The target is the GOLD domain of mouse transmembrane emp24 domain-containing protein 5.

Target sequence: KECFYQPMPLKASLEIEYQVLDGGELDIDFHLTSPEGRTLVFEQRKSDGVHTIETEDGDYMFCFDNTFSTISEKVIFFELIL

Starting minibinder sequence: RRERRELRRRLYRFLLRRYPELSEGGIYFFINVRDRDRDILVVVDGNGDIIAEFDLEEIIEEAEAAQ

Backbone model:
């Protein structure tokens, strides 16, 4: 499981796109958490996703979780558009 | 959208051929942040360490030139 943080100002736009490029069934668990700790996005076993949110001031956390897989190395591309 | 996904797959395959050391780690993340006039492709390994950085436009041009 790897988590990344993106600081955002109030009333901005954060777009997140991810794509599993390689590994196992080409799936990954993804979640996005607000600066206040609320889960805004939760997707299980997906190959890709696109999400756009209007931000609050603070650090947004997004995580790619491969814990459900016992073996596979995963290669994930993700893109943040601010 | 489909064309962008195919471009990412081609770029990934090119990077593994050109930089074979990238295949030796755990989970890799290829990260592009569009916050400025320049897109940076950052490669992060399974430990969260940055192991490579590329100018996205330059590395795409290099990949196309190598075909």
């Amino acid at each position: 499981k790897e988590c990344f943080y993106q600081p955002m100002p109030l009333k901005a736009s954060l777009e997140i796109e991810y794509q599993v490029l390689d590994g196992g069934e080409l799936d990954i668990d993804f979640h996005l958490t607000s600066p206040e700790g609320r889960t805004l996005v939760f997707e299980q076993r997906k190959s890709d996703g696109v999400h756009t949110i209007e931000t609050e001031d603070g650090d947004y956390m997004f995580c790619f979780d491969n814990t459900f897989s016992t073996i596979s190395e995963k290669v994930i591309f993700f893109e943040l558009i601010l | 959208r489909r064309e962008r996904r195919e471009l990412r797959r081609r770029l990934y395959r090119f990077l593994l051929r050109r930089y074979p050391e990238l295949s030796e780690g755990g989970i890799y993340f290829f990260i592009n942040v569009r916050d400025r006039d320049r897109d940076i492709l950052v490669v992060v390994d399974g430990n969260g360490d940055i192991i490579a950085e590329f100018d996205l436009e330059e590395i795409i041009e290099e990949a196309e030139a190598a075909q």

All structures and outcomes below are predicted rather than measured, and real binding may differ.

The binder edit Arg8Gln makes computed binding go down relative to the starting design. From the binder's first helix, Arg8 forms salt bridges with target Glu17 and Glu79, hydrogen-bonds to Gln19 and rests against Phe77. Glutamine touches target Leu21 and Phe77 but makes none of those polar links, which suggests that this acidic patch favors a long, positive side chain. The starting design remains the current lead.

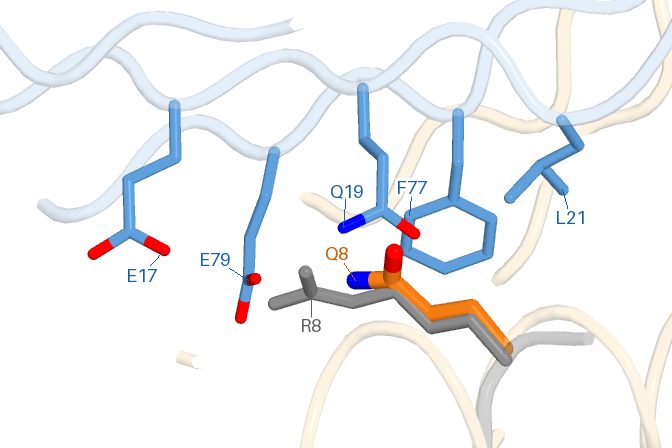
Arg8Gln near target Glu17, Gln19 and Glu79, with the old side chain gray, the new one orange and target residues blue. Only one of the repeated predictions is pictured each time, with dashes for its possible hydrogen bonds; some don't hold up in repeat predictions, and the text doesn't count them.

Tyr28Val leaves computed binding about level and is not kept. In the binder's first strand, either residue pairs with target Lys74 and Ile76 through backbone hydrogen bonds, which do not require an aromatic ring.

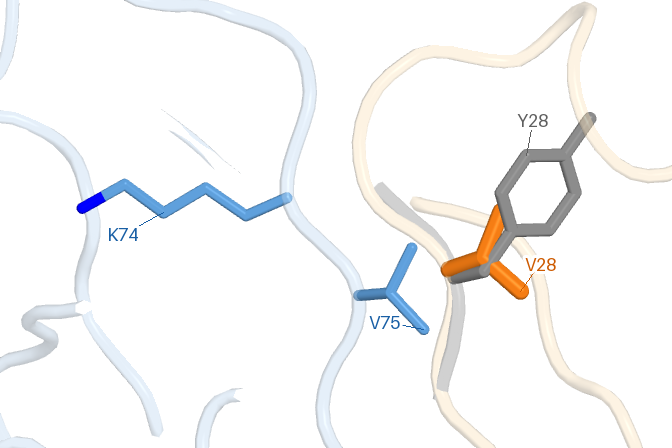
Tyr28Val beside target Lys74 and Val75.

Asn32Leu+Asp45Ser+Asn47Ser+Ala66Val also brings no clear predicted change, so the current lead stands. On the first strand, Leu32 gives up asparagine's hydrogen bond to target Glu79 but still contacts Phe77 and Glu79 and pairs with the backbone of Phe78 and Leu80. Binder loop positions 45 and 47 at most graze target Glu2, and position 66 in the second helix has no lasting contact.

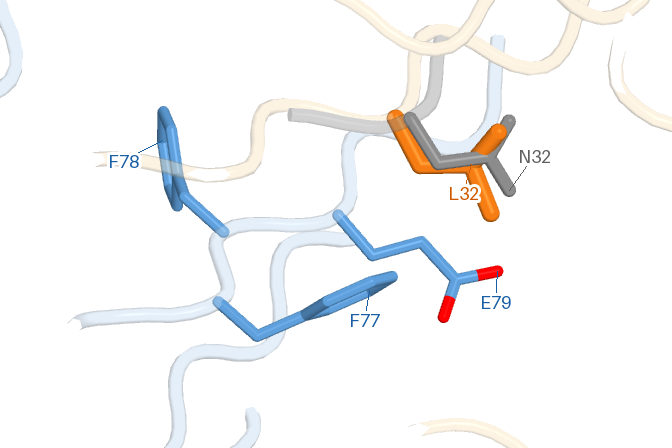
Asn32Leu beside target Phe77, Phe78 and Glu79.

Tyr28Leu gives a predicted gain and becomes the current lead. Leucine makes the same backbone bonds to target Lys74 and Ile76 as tyrosine, while binder Arg4 loses its salt bridge to target Glu79. The contacts do not explain the gain.

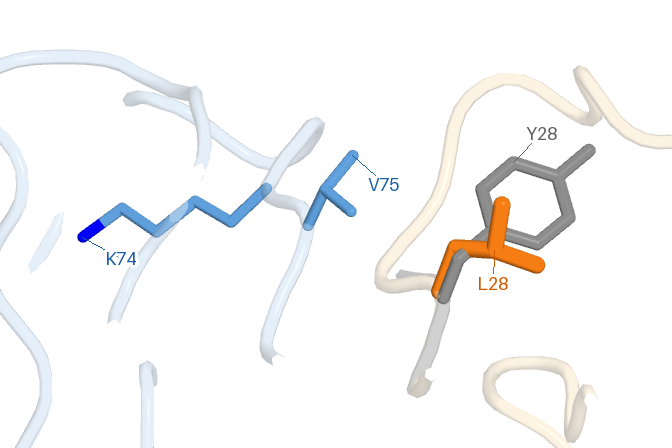
Tyr28Leu beside target Lys74 and Val75.

With Leu28Asn, computed binding goes down, and leucine stays. Asn28 retains the backbone pairing with target Ile76 but not with Lys74, and farther along, binder Val33 loses contact with target Leu80 and Leu82. In this sequence context, asparagine may leave the strand less well seated.

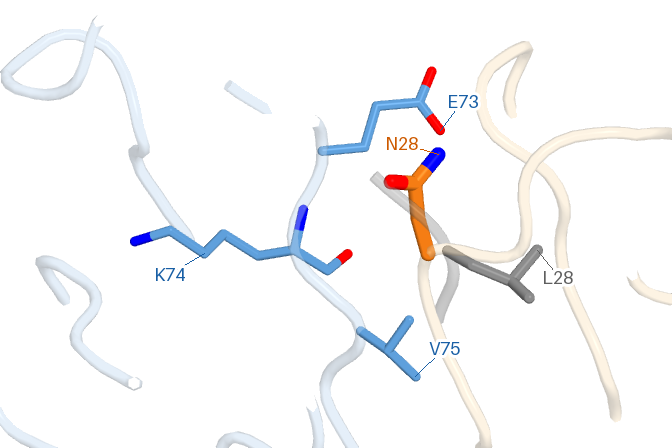
Leu28Asn near target Glu73, Lys74 and Val75.

Leu28Asn+Phe29Met+Phe30Leu+Leu56Tyr produces a large predicted gain, and all four edits enter the current lead. Here Asn28 keeps both backbone pairings, adds a hydrogen bond to the backbone of target Lys74 and touches Val75. Flexible Met29 gives up target Glu2 but holds the hydrophobic cluster of Phe4, Phe64, Ile76 and Phe78. Leu30 preserves its backbone bonds and its contact with target Phe77, though not Val75. In the second helix, Tyr56 reaches target Phe77, whereas leucine had no stable contact. Since Leu28Asn alone is a predicted loss, the other edits apparently outweigh it or change how it fits, but none can be credited individually.

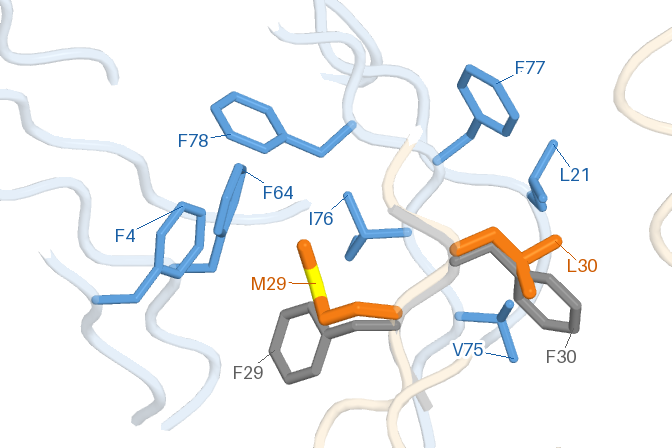
Phe29Met and Phe30Leu among target Phe4, Phe64, Ile76, Phe77 and Phe78.

Asn28Tyr, which restores the starting residue, is a predicted loss and is dropped. Tyrosine now lies against target Glu2 and Lys74 and hydrogen-bonds to the backbone of Phe64. Both it and binder Gly26 lose their backbone pairing with target Lys74, so in this setting the ring may pull the start of the strand out of place.

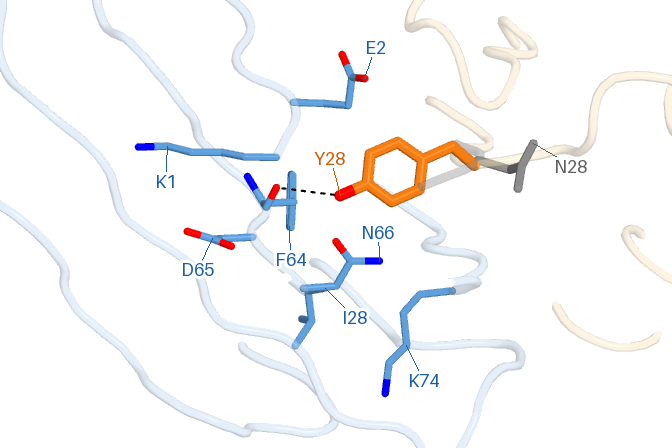
Asn28Tyr near target Glu2, Phe64 and Lys74.

Computed binding holds steady with Asn32Arg, and the current lead keeps asparagine. Arg32 gains a salt bridge to target Glu79 and loses contact with Phe77, while binder Arg34 loses its own bridge to that glutamate. One ion pair seems simply to replace another.

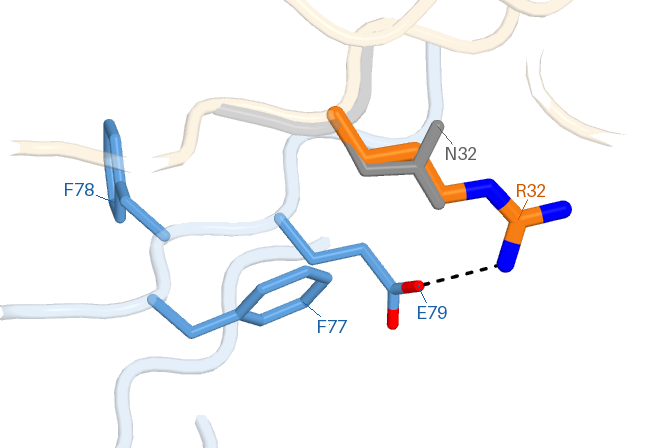
Asn32Arg beside target Phe77, Phe78 and Glu79.

Glu24His is predicted to be neutral and is not adopted. Either side chain at this loop position only brushes target Glu73, and a new backbone bond between binder Gly26 and target Ser72 brings no evident benefit.

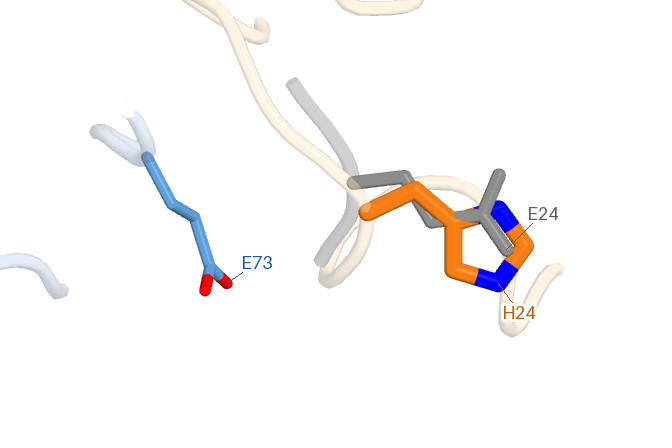
Glu24His near target Glu73.

Computed binding goes down sharply for Arg8Lys+Ile27Asn+Ile31Met+Asn32His, which is set aside. Lys8 retains arginine's salt bridges, Met31 adds contact with target Phe4, and His32 hydrogen-bonds to target Glu79. The largest rearrangement is at the start of the first strand: Ile27 lies against target Lys1, Glu2, Phe64, Asp65 and Asn66, whereas Asn27 turns to the target backbone at Ser72, Glu73 and Lys74. Losing the isoleucine's packing is a plausible cause, although this variant does not isolate it.

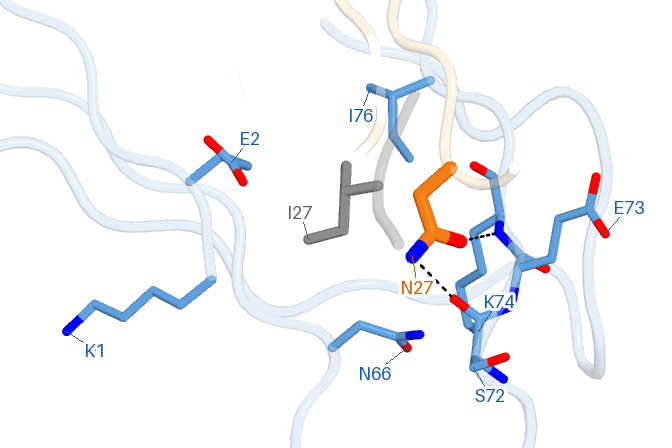
Ile27Asn among target Glu2, Asn66, Ser72, Glu73 and Lys74.

Glu24His+Gly25Asn+Gly26Asp+Met29Val roughly matches the current lead in computed binding and does not replace it. Binder residues 24 and 25 remain peripheral, and Asp26 keeps glycine's backbone bond to target Lys74. Val29 no longer reaches target Phe78 but still meets Phe4, Phe64 and Ile76, so a smaller hydrophobic residue appears tolerable in this combination.

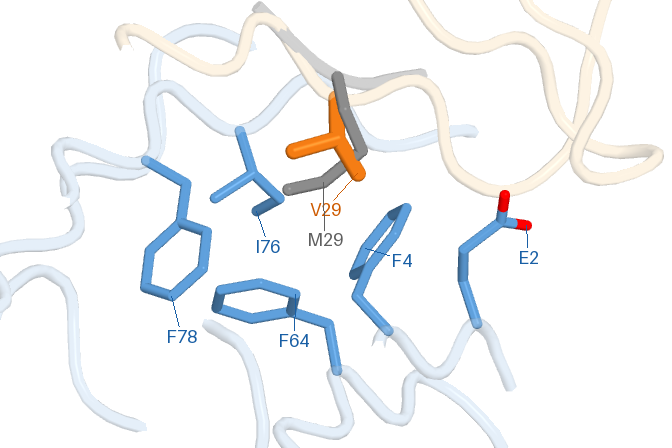
Met29Val among target Phe4, Phe64, Ile76 and Phe78.

Met29Tyr+Leu30Trp+Ile31Trp+Arg34Tyr causes a large predicted loss and is discarded. Tyr29 trades target Phe78 for Glu2, Trp30 adds target Val75, and Trp31 stays on target Phe78. Tyr34 replaces the salt bridge to target Glu79 with a hydrogen bond. Nearby, binder Gly26 loses its bond to target Lys74, and binder Ile27 leaves target Phe64 and Asp65. So many bulky rings may keep the strand from settling, though their effects cannot be separated from that of the lost charge.

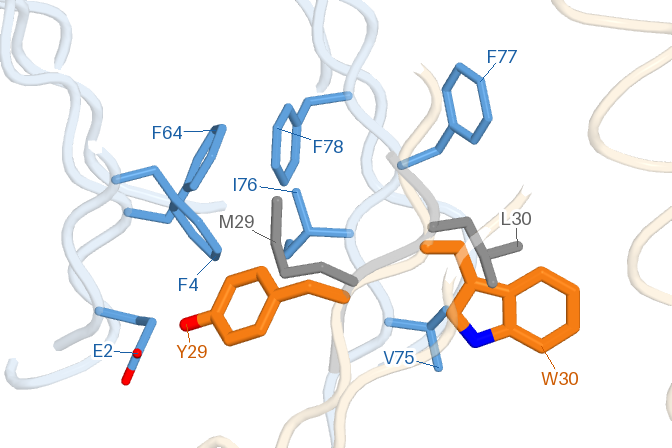
Met29Tyr and Leu30Trp near target Phe4, Phe64, Val75 and Phe77.

Arg4Phe makes little difference to computed binding and is not retained. The first helix loses the salt bridge from Arg4 to target Glu17, and phenylalanine only skims target Gln19. This charge appears more dispensable than that of binder Arg8.

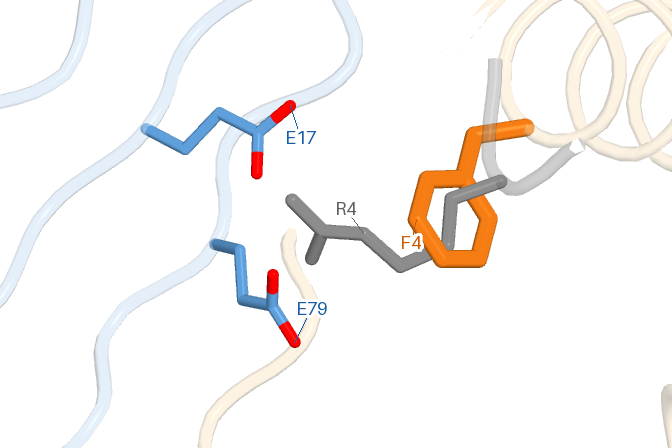
Arg4Phe near target Glu17 and Glu79.

Arg9Trp yields neither a predicted gain nor a loss, leaving the current lead in place. Arginine at this helix position scarcely reaches target Gln19 and Leu21. Tryptophan settles against that leucine, but binder Arg5 loses a backbone hydrogen bond to target Gln19, perhaps offsetting the added hydrophobic contact.

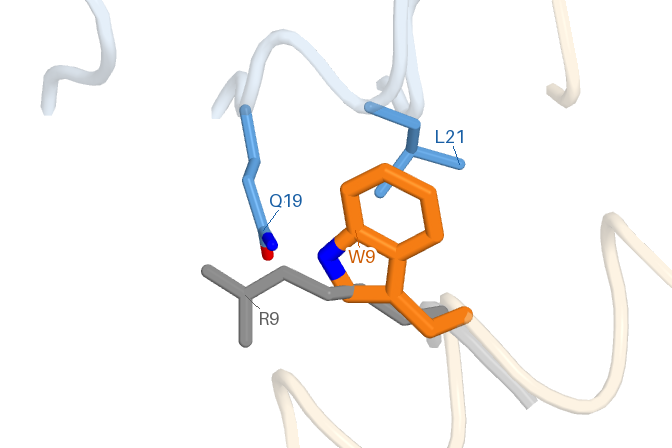
Arg9Trp beside target Gln19 and Leu21.

With Glu24Tyr, computed binding is essentially unchanged, and glutamate stays. Like histidine, tyrosine makes only glancing contact with target Glu73, consistent with a loop position that contributes little to the interface.

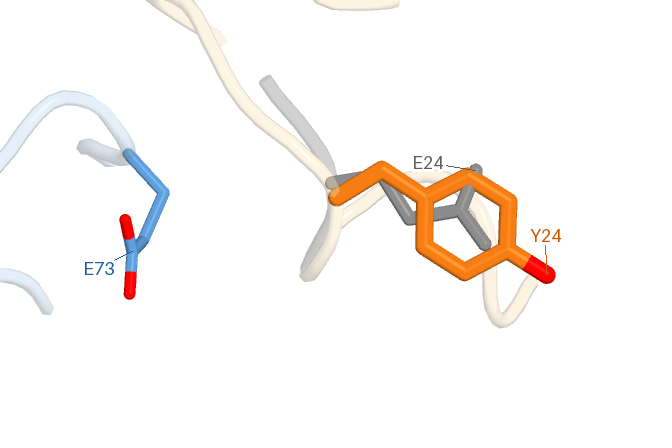
Glu24Tyr near target Glu73.

Ile27Phe sends computed binding down and is not carried forward. The ring keeps target Glu2, Phe64 and Asn66 but exchanges target Lys1 and Asp65 for Ile28, Lys74 and Ile76. Meanwhile, binder Ile31 loses contact with target Phe78. Accommodating the larger side chain may disturb packing farther along the strand, so hydrophobicity alone seems insufficient here.

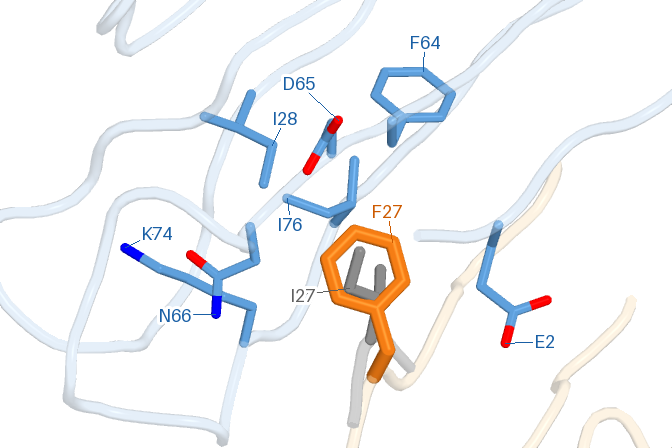
Ile27Phe among target Glu2, Ile28, Phe64, Asn66 and Ile76.

Computed binding goes up with Phe54Tyr, and this variant becomes the current lead. Neither residue at this site on the binder's third strand makes a persistent target contact. Binder Gly26 gains a backbone bond to target Ser72, but the neutral single edits at position 24 produce that bond too. The effect may be indirect, as the contacts do not account for it.

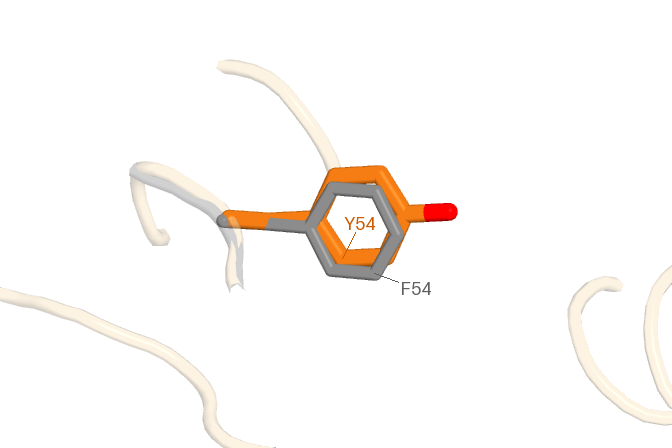
Phe54Tyr, with no target residue close enough to be drawn.

Arg5His+Ser23Thr+Asn28Gln+Leu30Gln results in a large predicted loss and is rejected. In the first helix, His5 still touches target Gln19 but lacks arginine's hydrogen bond to it and the salt bridge to target Asp48. Loop residue 23 remains marginal. Gln28 keeps the strand pairing without asparagine's extra bond to target Lys74, and Gln30 sets a polar amide against target Phe77. Binder Ile27 also withdraws from target Phe64 and Asp65. Lost charge pairing and poorer hydrophobic packing could both contribute.

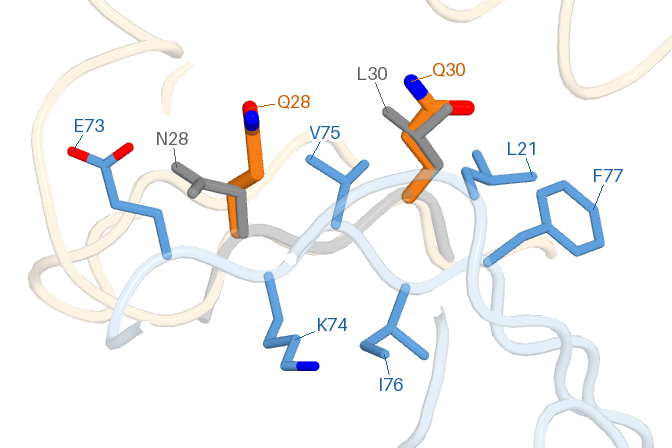
Asn28Gln and Leu30Gln near target Lys74, Val75, Ile76 and Phe77.

Asn32Ala is probably a predicted loss, so asparagine is kept. Alanine preserves the backbone bonds to target Phe78 and Leu80 and the contacts with Phe77 and Glu79. Binder Arg34 shifts its packing from target Ile81 to Glu79, but the contacts offer no clear explanation.

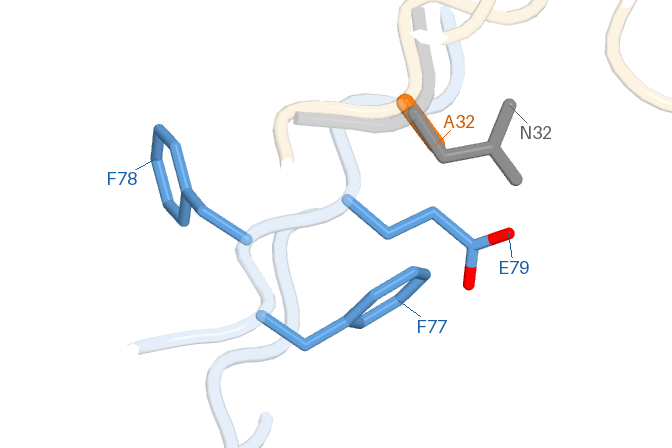
Asn32Ala beside target Phe77, Phe78 and Glu79.

The best design overall carries Tyr28Asn+Phe29Met+Phe30Leu+Phe54Tyr+Leu56Tyr. It shows a large predicted gain over the start, and its interface is modelled with confidence.

Final sequence: RRERRELRRRLYRFLLRRYPELSEGGINMLINVRDRDRDILVVVDGNGDIIAEYDYEEIIEEAEAAQ

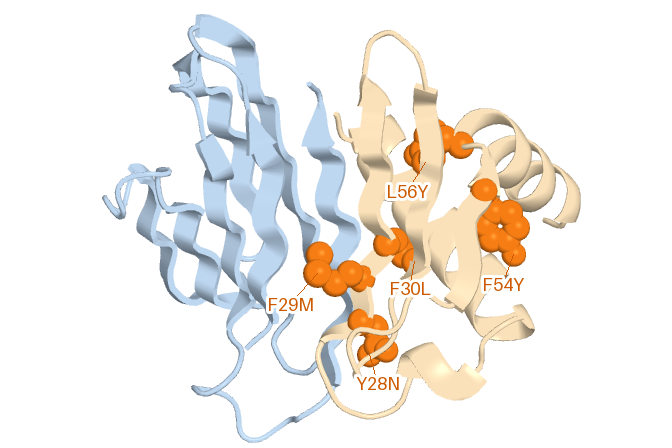
The final complex, with the target pale blue, the binder pale orange and side chains that differ from the start as orange spheres.

The predictions favor a binder whose residues 26 to 34 pair, backbone to backbone, with the target from Ser72 to Leu82. Along this segment they favor moderately sized hydrophobic side chains: Ile27 near target Phe64, Met29 and Ile31 against target Phe4 and Phe78, and Leu30 on target Phe77, joined there by binder Tyr56. Binder position 28 depends on context, with leucine preferred among the starting neighbors and asparagine outranking tyrosine among the final ones. Position 32 accepts asparagine or arginine, probably in preference to alanine, while position 24 is permissive and tyrosine helps at position 54 without steady target contact.

The favored design also meets the target's acidic residues with positive charge, most clearly through Arg8 at target Glu17 and Glu79. Arg5 at target Asp48 and Arg34 at target Glu79 fit the same pattern, although they are replaced only alongside other edits. The predictions argue against removing the charge at binder position 8 or placing phenylalanine at 27 and, on the evidence of combined edits, against polar residues at 27 or 30 and a run of bulky aromatics along the pairing strand.